The target is a cystatin-type domain of rat kininogen-1, a blood plasma protein best known as the precursor of bradykinin. Its binding site spans a short stretch of helix, the neighboring strands and a loop carrying acidic residues. The binder is a 120-residue nanobody. All the structures and binding effects described here come from computational prediction, and none has been measured in a laboratory.

The target sequence is: VDSPELGPVLKHAVEHFNNNTKHTHLFALGEVKSADRQVVAGMNYQIIYSIVQTNCSKEDFPSLHEDCVPLPSGDDGECKGNAFVDIHKTIAGFSDSCEFYPGD

The starting nanobody is: DVQLVESGGGLVQAGGSLRLSCAASGFTFGLSLLYWGRQAPGKGREWVSGIQIALDYPAYASSVKGRFTISRDNAKNTLYLQMNNLKPEDTALYYCAKREVKGRRPYDYWGQGTQVTVSS

The two are predicted to dock like this:
């Protein structure tokens, strides 16, 4: 969980979700519940993490920035992500599966 | 058991500064989404500033941006809020919080809070 490569994988995971979601607002990374890795001519990661809805609409903001704050009653999700980081430290594959839990 | 213990509040004149601390235990600090909130008398809770520790990605409410700075010390499992150029409107109970998904729903753990009072 203290891998220096974990940060870029987590950032990619959130960006991937935001780029593919039909939700109207950007989501930020919540708690990372677990992260595992395996050496396979590169590195495979399996991560379980939450995402939290922010006050930044996708219409107004192309990506997260420091003014995007979690909504108090916003929707949260829990995601399982799989990433492949190749020997050049490029994220060469990513997939996720997310379940949403409405606020209130 | 998640524990969040705030300190550093007090009485300060407008224009002054305070630094709040939140000692955290009972969870993996480096993987968490933590934040400061505040509640003024007769008002609802307001989200102030938060950080996802693993990404080192701070966020700020517009009312405090440029005046408040969130930071942390991972070795001490401690979250900080540096509050500069304080205004009477900043008077509130300030609390540290952890946001997670628990029981398939959003959940917040709260500290007891530390009082900040800004006089004119």
């Amino acid at each position: 969980v203290d891998s220096p490569e974990l940060g870029p994988v987590l950032k990619h995971a959130v960006e991937h979700f935001n780029n593919n979601t039909k939700h109207t607002h950007l989501f930020a990374l919540g708690e990372v519940k677990s992260a595992d890795r395996q050496v396979v001519a590169g590195m495979n990661y399996q991560i379980i993490y939450s995402i939290v809805q922010t006050n930044c609409s996708k219409e107004d903001f192309p990506s997260l920035h420091e003014d995007c704050v979690p909504l108090p009653s916003g929707d949260d999700g829990e995601c399982k992500g799989n990433a492949f980081v190749d020997i050049h430290k490029t994220i060469a594959g990513f997939s996720d599966s997310c379940e949403f839990y409405p606020g209130d | 058991d998640v524990q969040l213990v705030e300190s550093g509040g007090g009485l300060v004149q407008a224009g002054g500064s305070l630094r709040l601390s939140c000692a955290a235990s009972g969870f993996t600090f480096g993987l968490s989404l933590l934040y400061w909130g505040r509640q003024a008398p007769g008002k609802g809770r307001e989200w102030v500033s938060g950080i996802q520790i693993a990404l080192d990605y701070p966020a700020y409410a517009s009312s405090v941006k440029g005046r408040f700075t969130i930071s942390r010390d991972n070795a001490k499992n401690t979250l900080y809020l540096q509050m500069n150029n304080l205004k009477p409107e900043d008077t509130a109970l300030y609390y540290c919080a952890k946001r997670e998904v628990k029981g398939r729903r959003p959940y917040d753990y709260w500290g007891q809070g530390t009082q900040v009072t800004v006089s004119s």

Residues are numbered sequentially along each chain, without an antibody numbering scheme. At the outset, the binder's CDR1 lies against target Val1 and Val32, CDR2 reaches from the helix to the loop around target His65, and CDR3 forms salt bridges with target Glu31, Asp76 and Glu99. Each trial mutates the best design so far, called the template, and is compared with it.

The first trial combines L31Y and R99H. In silico, the variant's affinity is on par with the template's. Binder Tyr31 keeps the leucine's packing against target Val1 and Val32, along with a backbone hydrogen bond to Val32. Binder His99 gives up the arginine's salt bridge to target Asp76 and rests against target Val52. The mutations could each be neutral or could offset each other, and neither is kept.

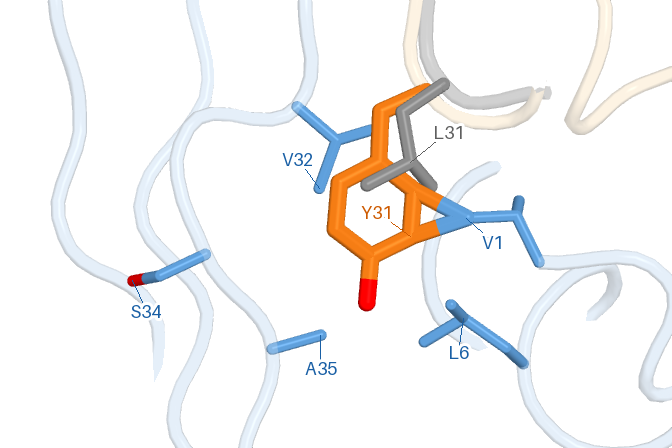
L31Y beside target Val1, Leu6 and Val32, with the old side chain in gray, the new one in orange and target residues in blue. Each close-up shows one of several predicted models, with close polar atoms joined by dashes; the text counts only contacts that most of the models share.

Next, R99Y with R104D is predicted to make the nanobody a far poorer binder. In the template, binder Arg99 pairs with target Asp76, while binder Arg104 pairs with target Glu99 and leans on target Tyr101. The variant cannot be placed reliably, so its contacts are unknown. An aspartate near target Glu99 might be repelled, but this trial cannot divide the blame. The template stands.

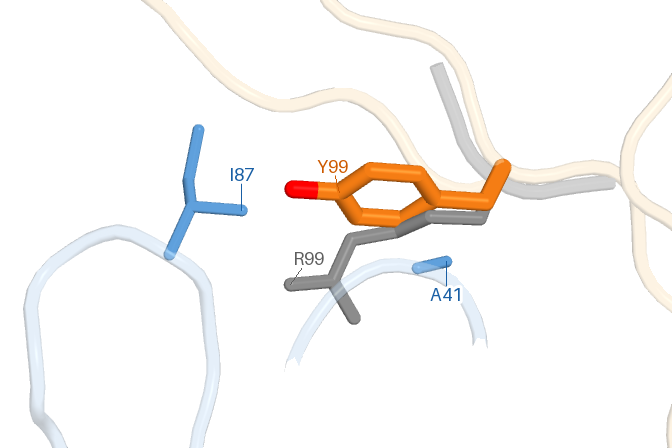
R99Y with the old binder overlaid on the new pose, near target Ala41 and Ile87.

L31I and Y57K together greatly weaken predicted binding. Binder Leu31 had covered target Val1 and Val32, and binder Tyr57 had lain against target Leu64 and His65, hydrogen bonding to their backbone. Again no trustworthy pose emerges. Either the differently branched isoleucine or the lysine could be responsible, and both are discarded.

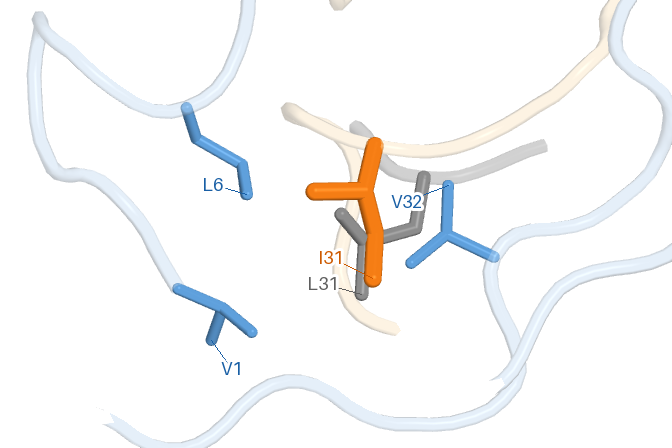
L31I beside target Val1, Leu6 and Val32.

The R99N mutation compromises computed affinity. The salt bridge to target Asp76 disappears, and the shorter asparagine only grazes target Gly30, Glu31, Ser50 and Val52. It seems to surrender the arginine's interaction without supplying the packing that histidine offered. Binder Arg99 stays.

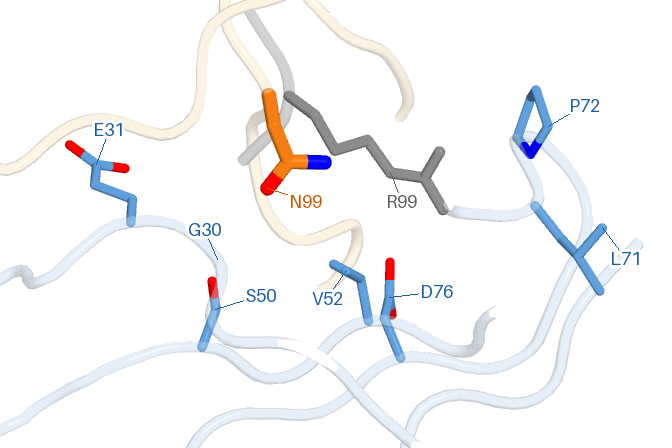
R99N among target Gly30, Glu31, Ser50, Val52 and Asp76.

With L33S and P58N engineered in, the nanobody is expected to be a looser partner. Binder Ser33 still touches target Gly30 but no longer reaches Val52, while binder position 58 skims target Glu66 both before and after. Nearby, binder Tyr60 loses its backbone hydrogen bond to that glutamate. Reduced hydrophobic packing and a loop relaxed by losing proline are both plausible causes. Neither mutation is retained.

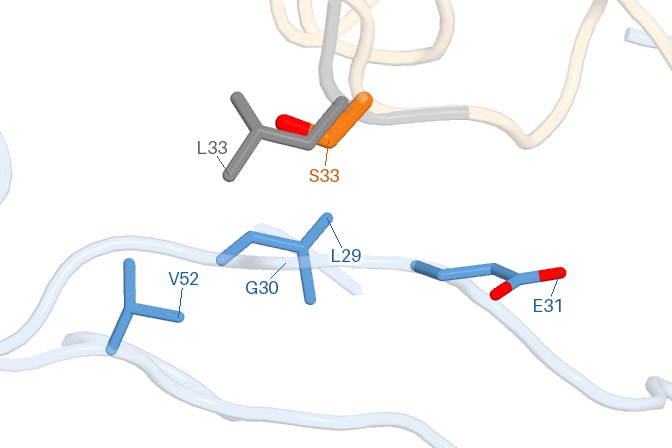
L33S beside target Leu29, Gly30, Glu31 and Val52.

In the prediction, Y57E with P106K appears neutral. Binder Glu57 exchanges the tyrosine's contacts with target Leu64 and His65 for a salt bridge to target Lys11. Binder Lys106 sits against target Asp76, as the proline did, and adds a salt bridge to it and a hydrogen bond to the backbone of target Gly74. The new charge pairs may merely repay what was lost, since charged groups must shed water to meet. The template is unchanged.

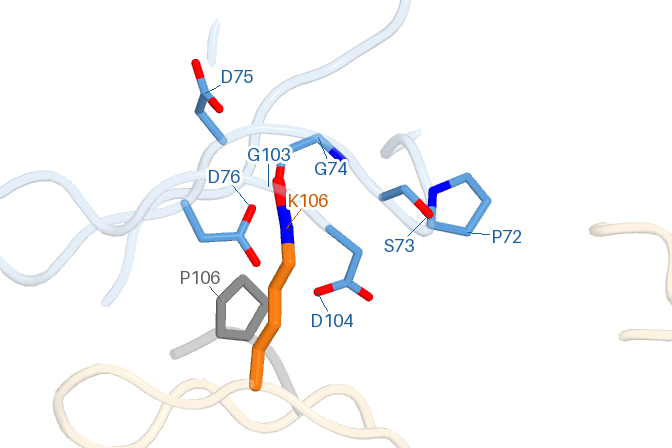
P106K beside the target stretch from Pro72 to Asp76.

The A54L variant's computed affinity improves on the template's. Binder Ala54 had scarcely reached target Leu10, whereas leucine settles against Leu6, Gly7 and Leu10 on the target helix. Its binder neighbor Leu55 cedes some contact with that helix, but the exchange is favorable overall. The likely reason is that a larger nonpolar side chain buries a hydrophobic patch, with the target's glycine leaving room for a close approach. A54L joins the template.

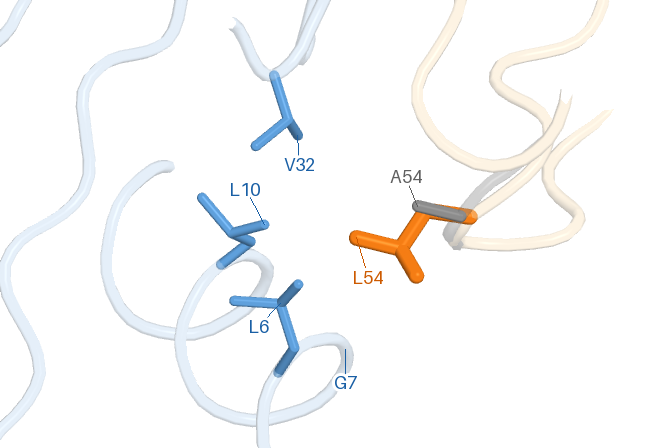
A54L with target Leu6, Gly7, Leu10 and Val32.

Y57R with P58K makes a slightly better binder in the model. Binder Tyr57 had packed against target Leu64 and His65 and hydrogen bonded to the backbone of His65 and Glu66. Arginine instead lies along target Ala28 and Leu64 and bonds to the backbone of His65 and Cys68. Binder Lys58, like the proline, hardly touches target Glu66, though its charge may suit this acidic loop. Both mutations are carried forward, with their shares of the gain unresolved.

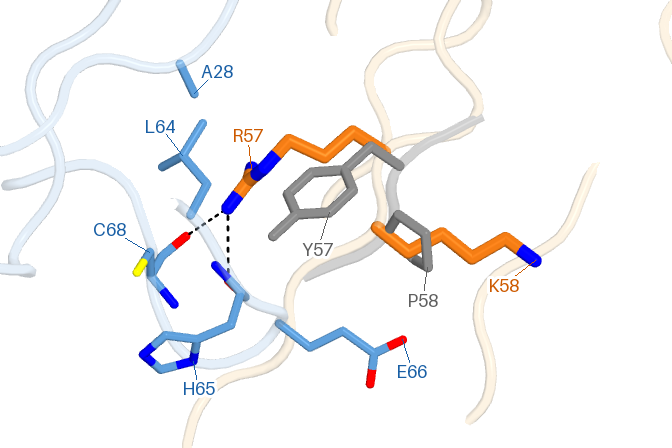
Y57R and P58K beside target Ala28, Leu64, His65, Glu66 and Cys68.

A59G plus R104W leaves predicted binding essentially unchanged. Binder position 59 has only glancing contacts either way. Binder Trp104 forfeits the salt bridge to target Glu99 and most of the contact with target Tyr101, while binder Arg99 picks up contacts with target Val52 and Leu71. The lost bridge therefore looks dispensable, at least with these rearrangements. The pair is not adopted.

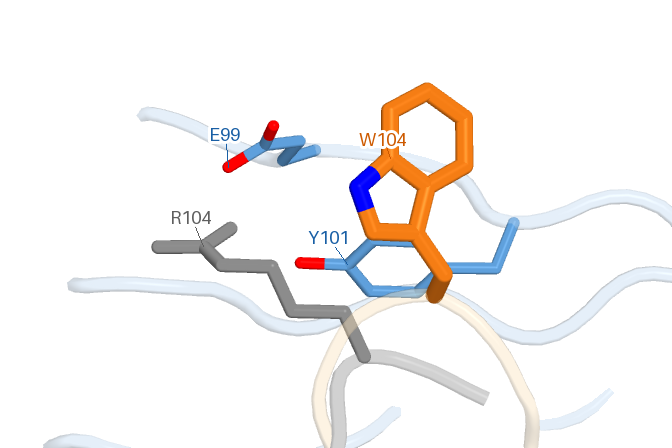
R104W beside target Glu99 and Tyr101.

The V101I and R104K mutations give modelled affinity a slight boost. Binder Ile101 preserves the valine's backbone hydrogen bond to target Lys33 and its contact with target Tyr101, and it also reaches target Asp76. Binder Lys104 still lies against target Tyr101, although here it lacks the arginine's salt bridge. The isoleucine's extra bulk may help, but its effect is not isolated. Both enter the template.

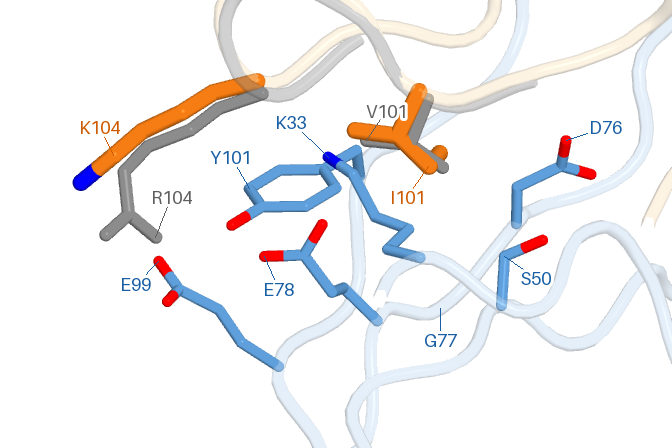
V101I and R104K with target Lys33, Asp76, Glu99 and Tyr101.

If L55Y is introduced, the target is predicted to find the nanobody a looser partner. Tyrosine retains the leucine's contacts with target Gly7, Lys11 and Leu29 and adds Leu10. Further along, however, binder Arg57 leaves target Ala28, and binder Tyr60 loses its packing and backbone hydrogen bond with target Glu66. The ring may fit against the helix only by displacing the rest of the loop. Binder Leu55 remains.

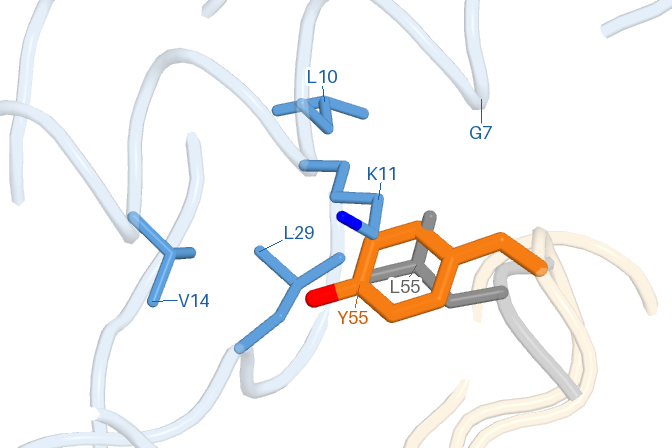
L55Y among target Gly7, Leu10, Lys11, Val14 and Leu29.

According to the calculation, K102L appears to compromise binding. Neither lysine nor leucine makes a steady contact with the target here, and nothing is lost elsewhere, so the contacts do not explain the result. Longer-range attraction to an acidic surface is one possibility. The lysine is kept.

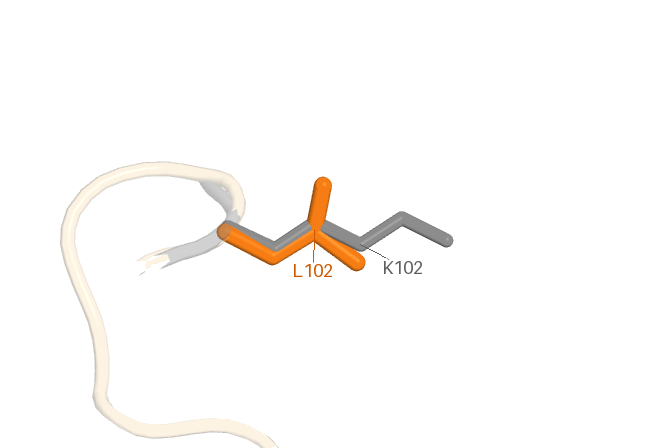
K102L, with no target residue close enough to be drawn.

In silico, the R99V variant's affinity falls far below the template's. The arginine that paired with target Asp76 is gone, and no dependable binding pose remains to inspect. Short, branched and nonpolar, valine has no way to hydrogen bond to the aspartate through its side chain, and it may also alter the shape of CDR3. The mutation is dropped.

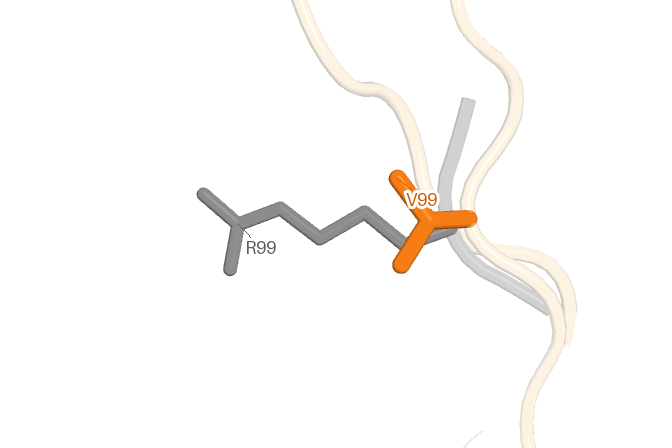
R99V with the old binder overlaid on the new pose and no target residue near enough to show.

R99Y, now on its own, makes the nanobody a slightly better predicted binder. Tyrosine replaces the salt bridge to target Asp76 with a hydrogen bond and lays its ring against target Val52, which binder Leu33 no longer touches. Binder Ile101 loses contact with target Asp76 but gains a backbone hydrogen bond to target Glu31. Tyrosine seems to serve both the polar and the nonpolar parts of this spot, and it joins the template. This also casts suspicion on R104D in the earlier pairing, although the template has changed since then.

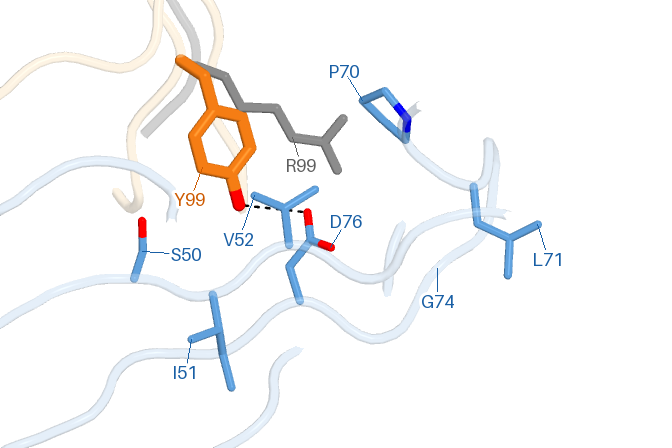
R99Y among target Ser50, Val52, Leu71 and Asp76.

R57Y, which restores the starting residue, weakens modelled binding. Tyrosine keeps the arginine's contacts with target Ala28 and Cys68 and adds others with Leu64 and His65, while binder Ile101 loses its backbone bond to target Glu31. The local contacts do not account for the decline, though arginine's charge may be useful near target Glu66 and Asp67. Because binder Lys58 is present in both designs, the comparison supports a contribution from binder Arg57 itself, and it stays.

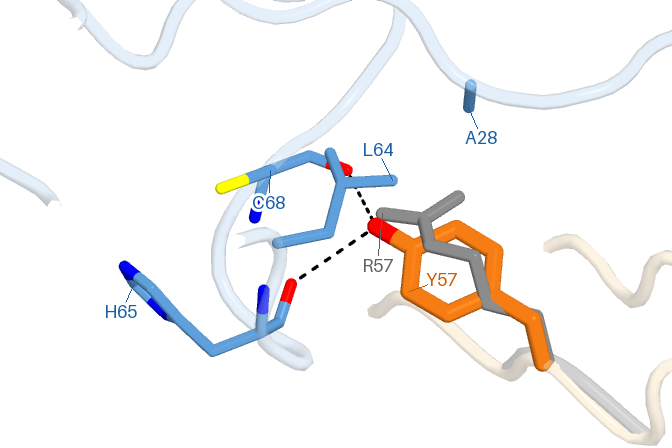
R57Y beside target Ala28, Leu64, His65 and Cys68.

The best design overall carries A54L, Y57R, P58K, R99Y, V101I and R104K. It is predicted to bind far better than the starting nanobody, and its interface is modelled with confidence.

Its sequence is: DVQLVESGGGLVQAGGSLRLSCAASGFTFGLSLLYWGRQAPGKGREWVSGIQILLDRKAYASSVKGRFTISRDNAKNTLYLQMNNLKPEDTALYYCAKYEIKGKRPYDYWGQGTQVTVSS

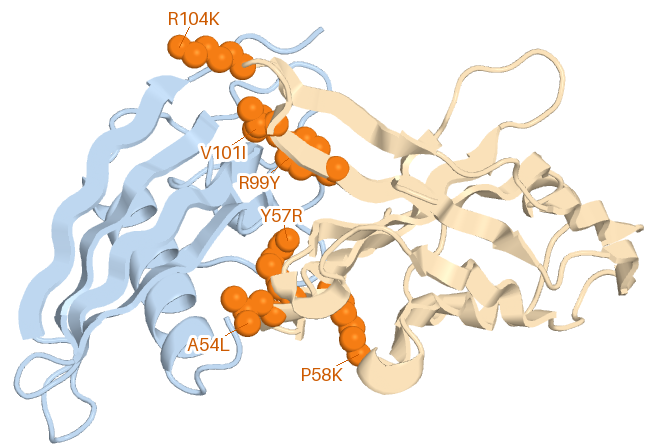
The final complex, with the target in pale blue, the binder in pale orange and side chains that differ from the start as orange spheres.

Against this target, the predictions favor aliphatic side chains facing the helix: leucine at binder position 54, the clearest single gain, and leucine over tyrosine at 55. They favor arginine over tyrosine at binder position 57, beside the acidic loop, although lysine fared badly there when paired with L31I. At binder position 99 they favor a long or aromatic side chain able to hydrogen bond, with tyrosine bridging target Val52 and Asp76. Binder Ile101 and Lys104 are modestly favored as a pair against target Tyr101, and in the final model the lysine also forms a salt bridge with target Glu99.

Supporting these are contacts present from the start: binder Leu31 with target Val32, binder Gln52 with target Leu29 and Gly30, binder Lys98 with target Glu31, and the framework's Trp47, Tyr60 and Lys65 along the target loop from Glu66 to Pro70. The predictions argue against short side chains at binder position 99 and against leucine in place of binder Lys102. More tentatively, because these were tried only in pairs, they disfavor aspartate at binder position 104 and the combination of L33S with P58N.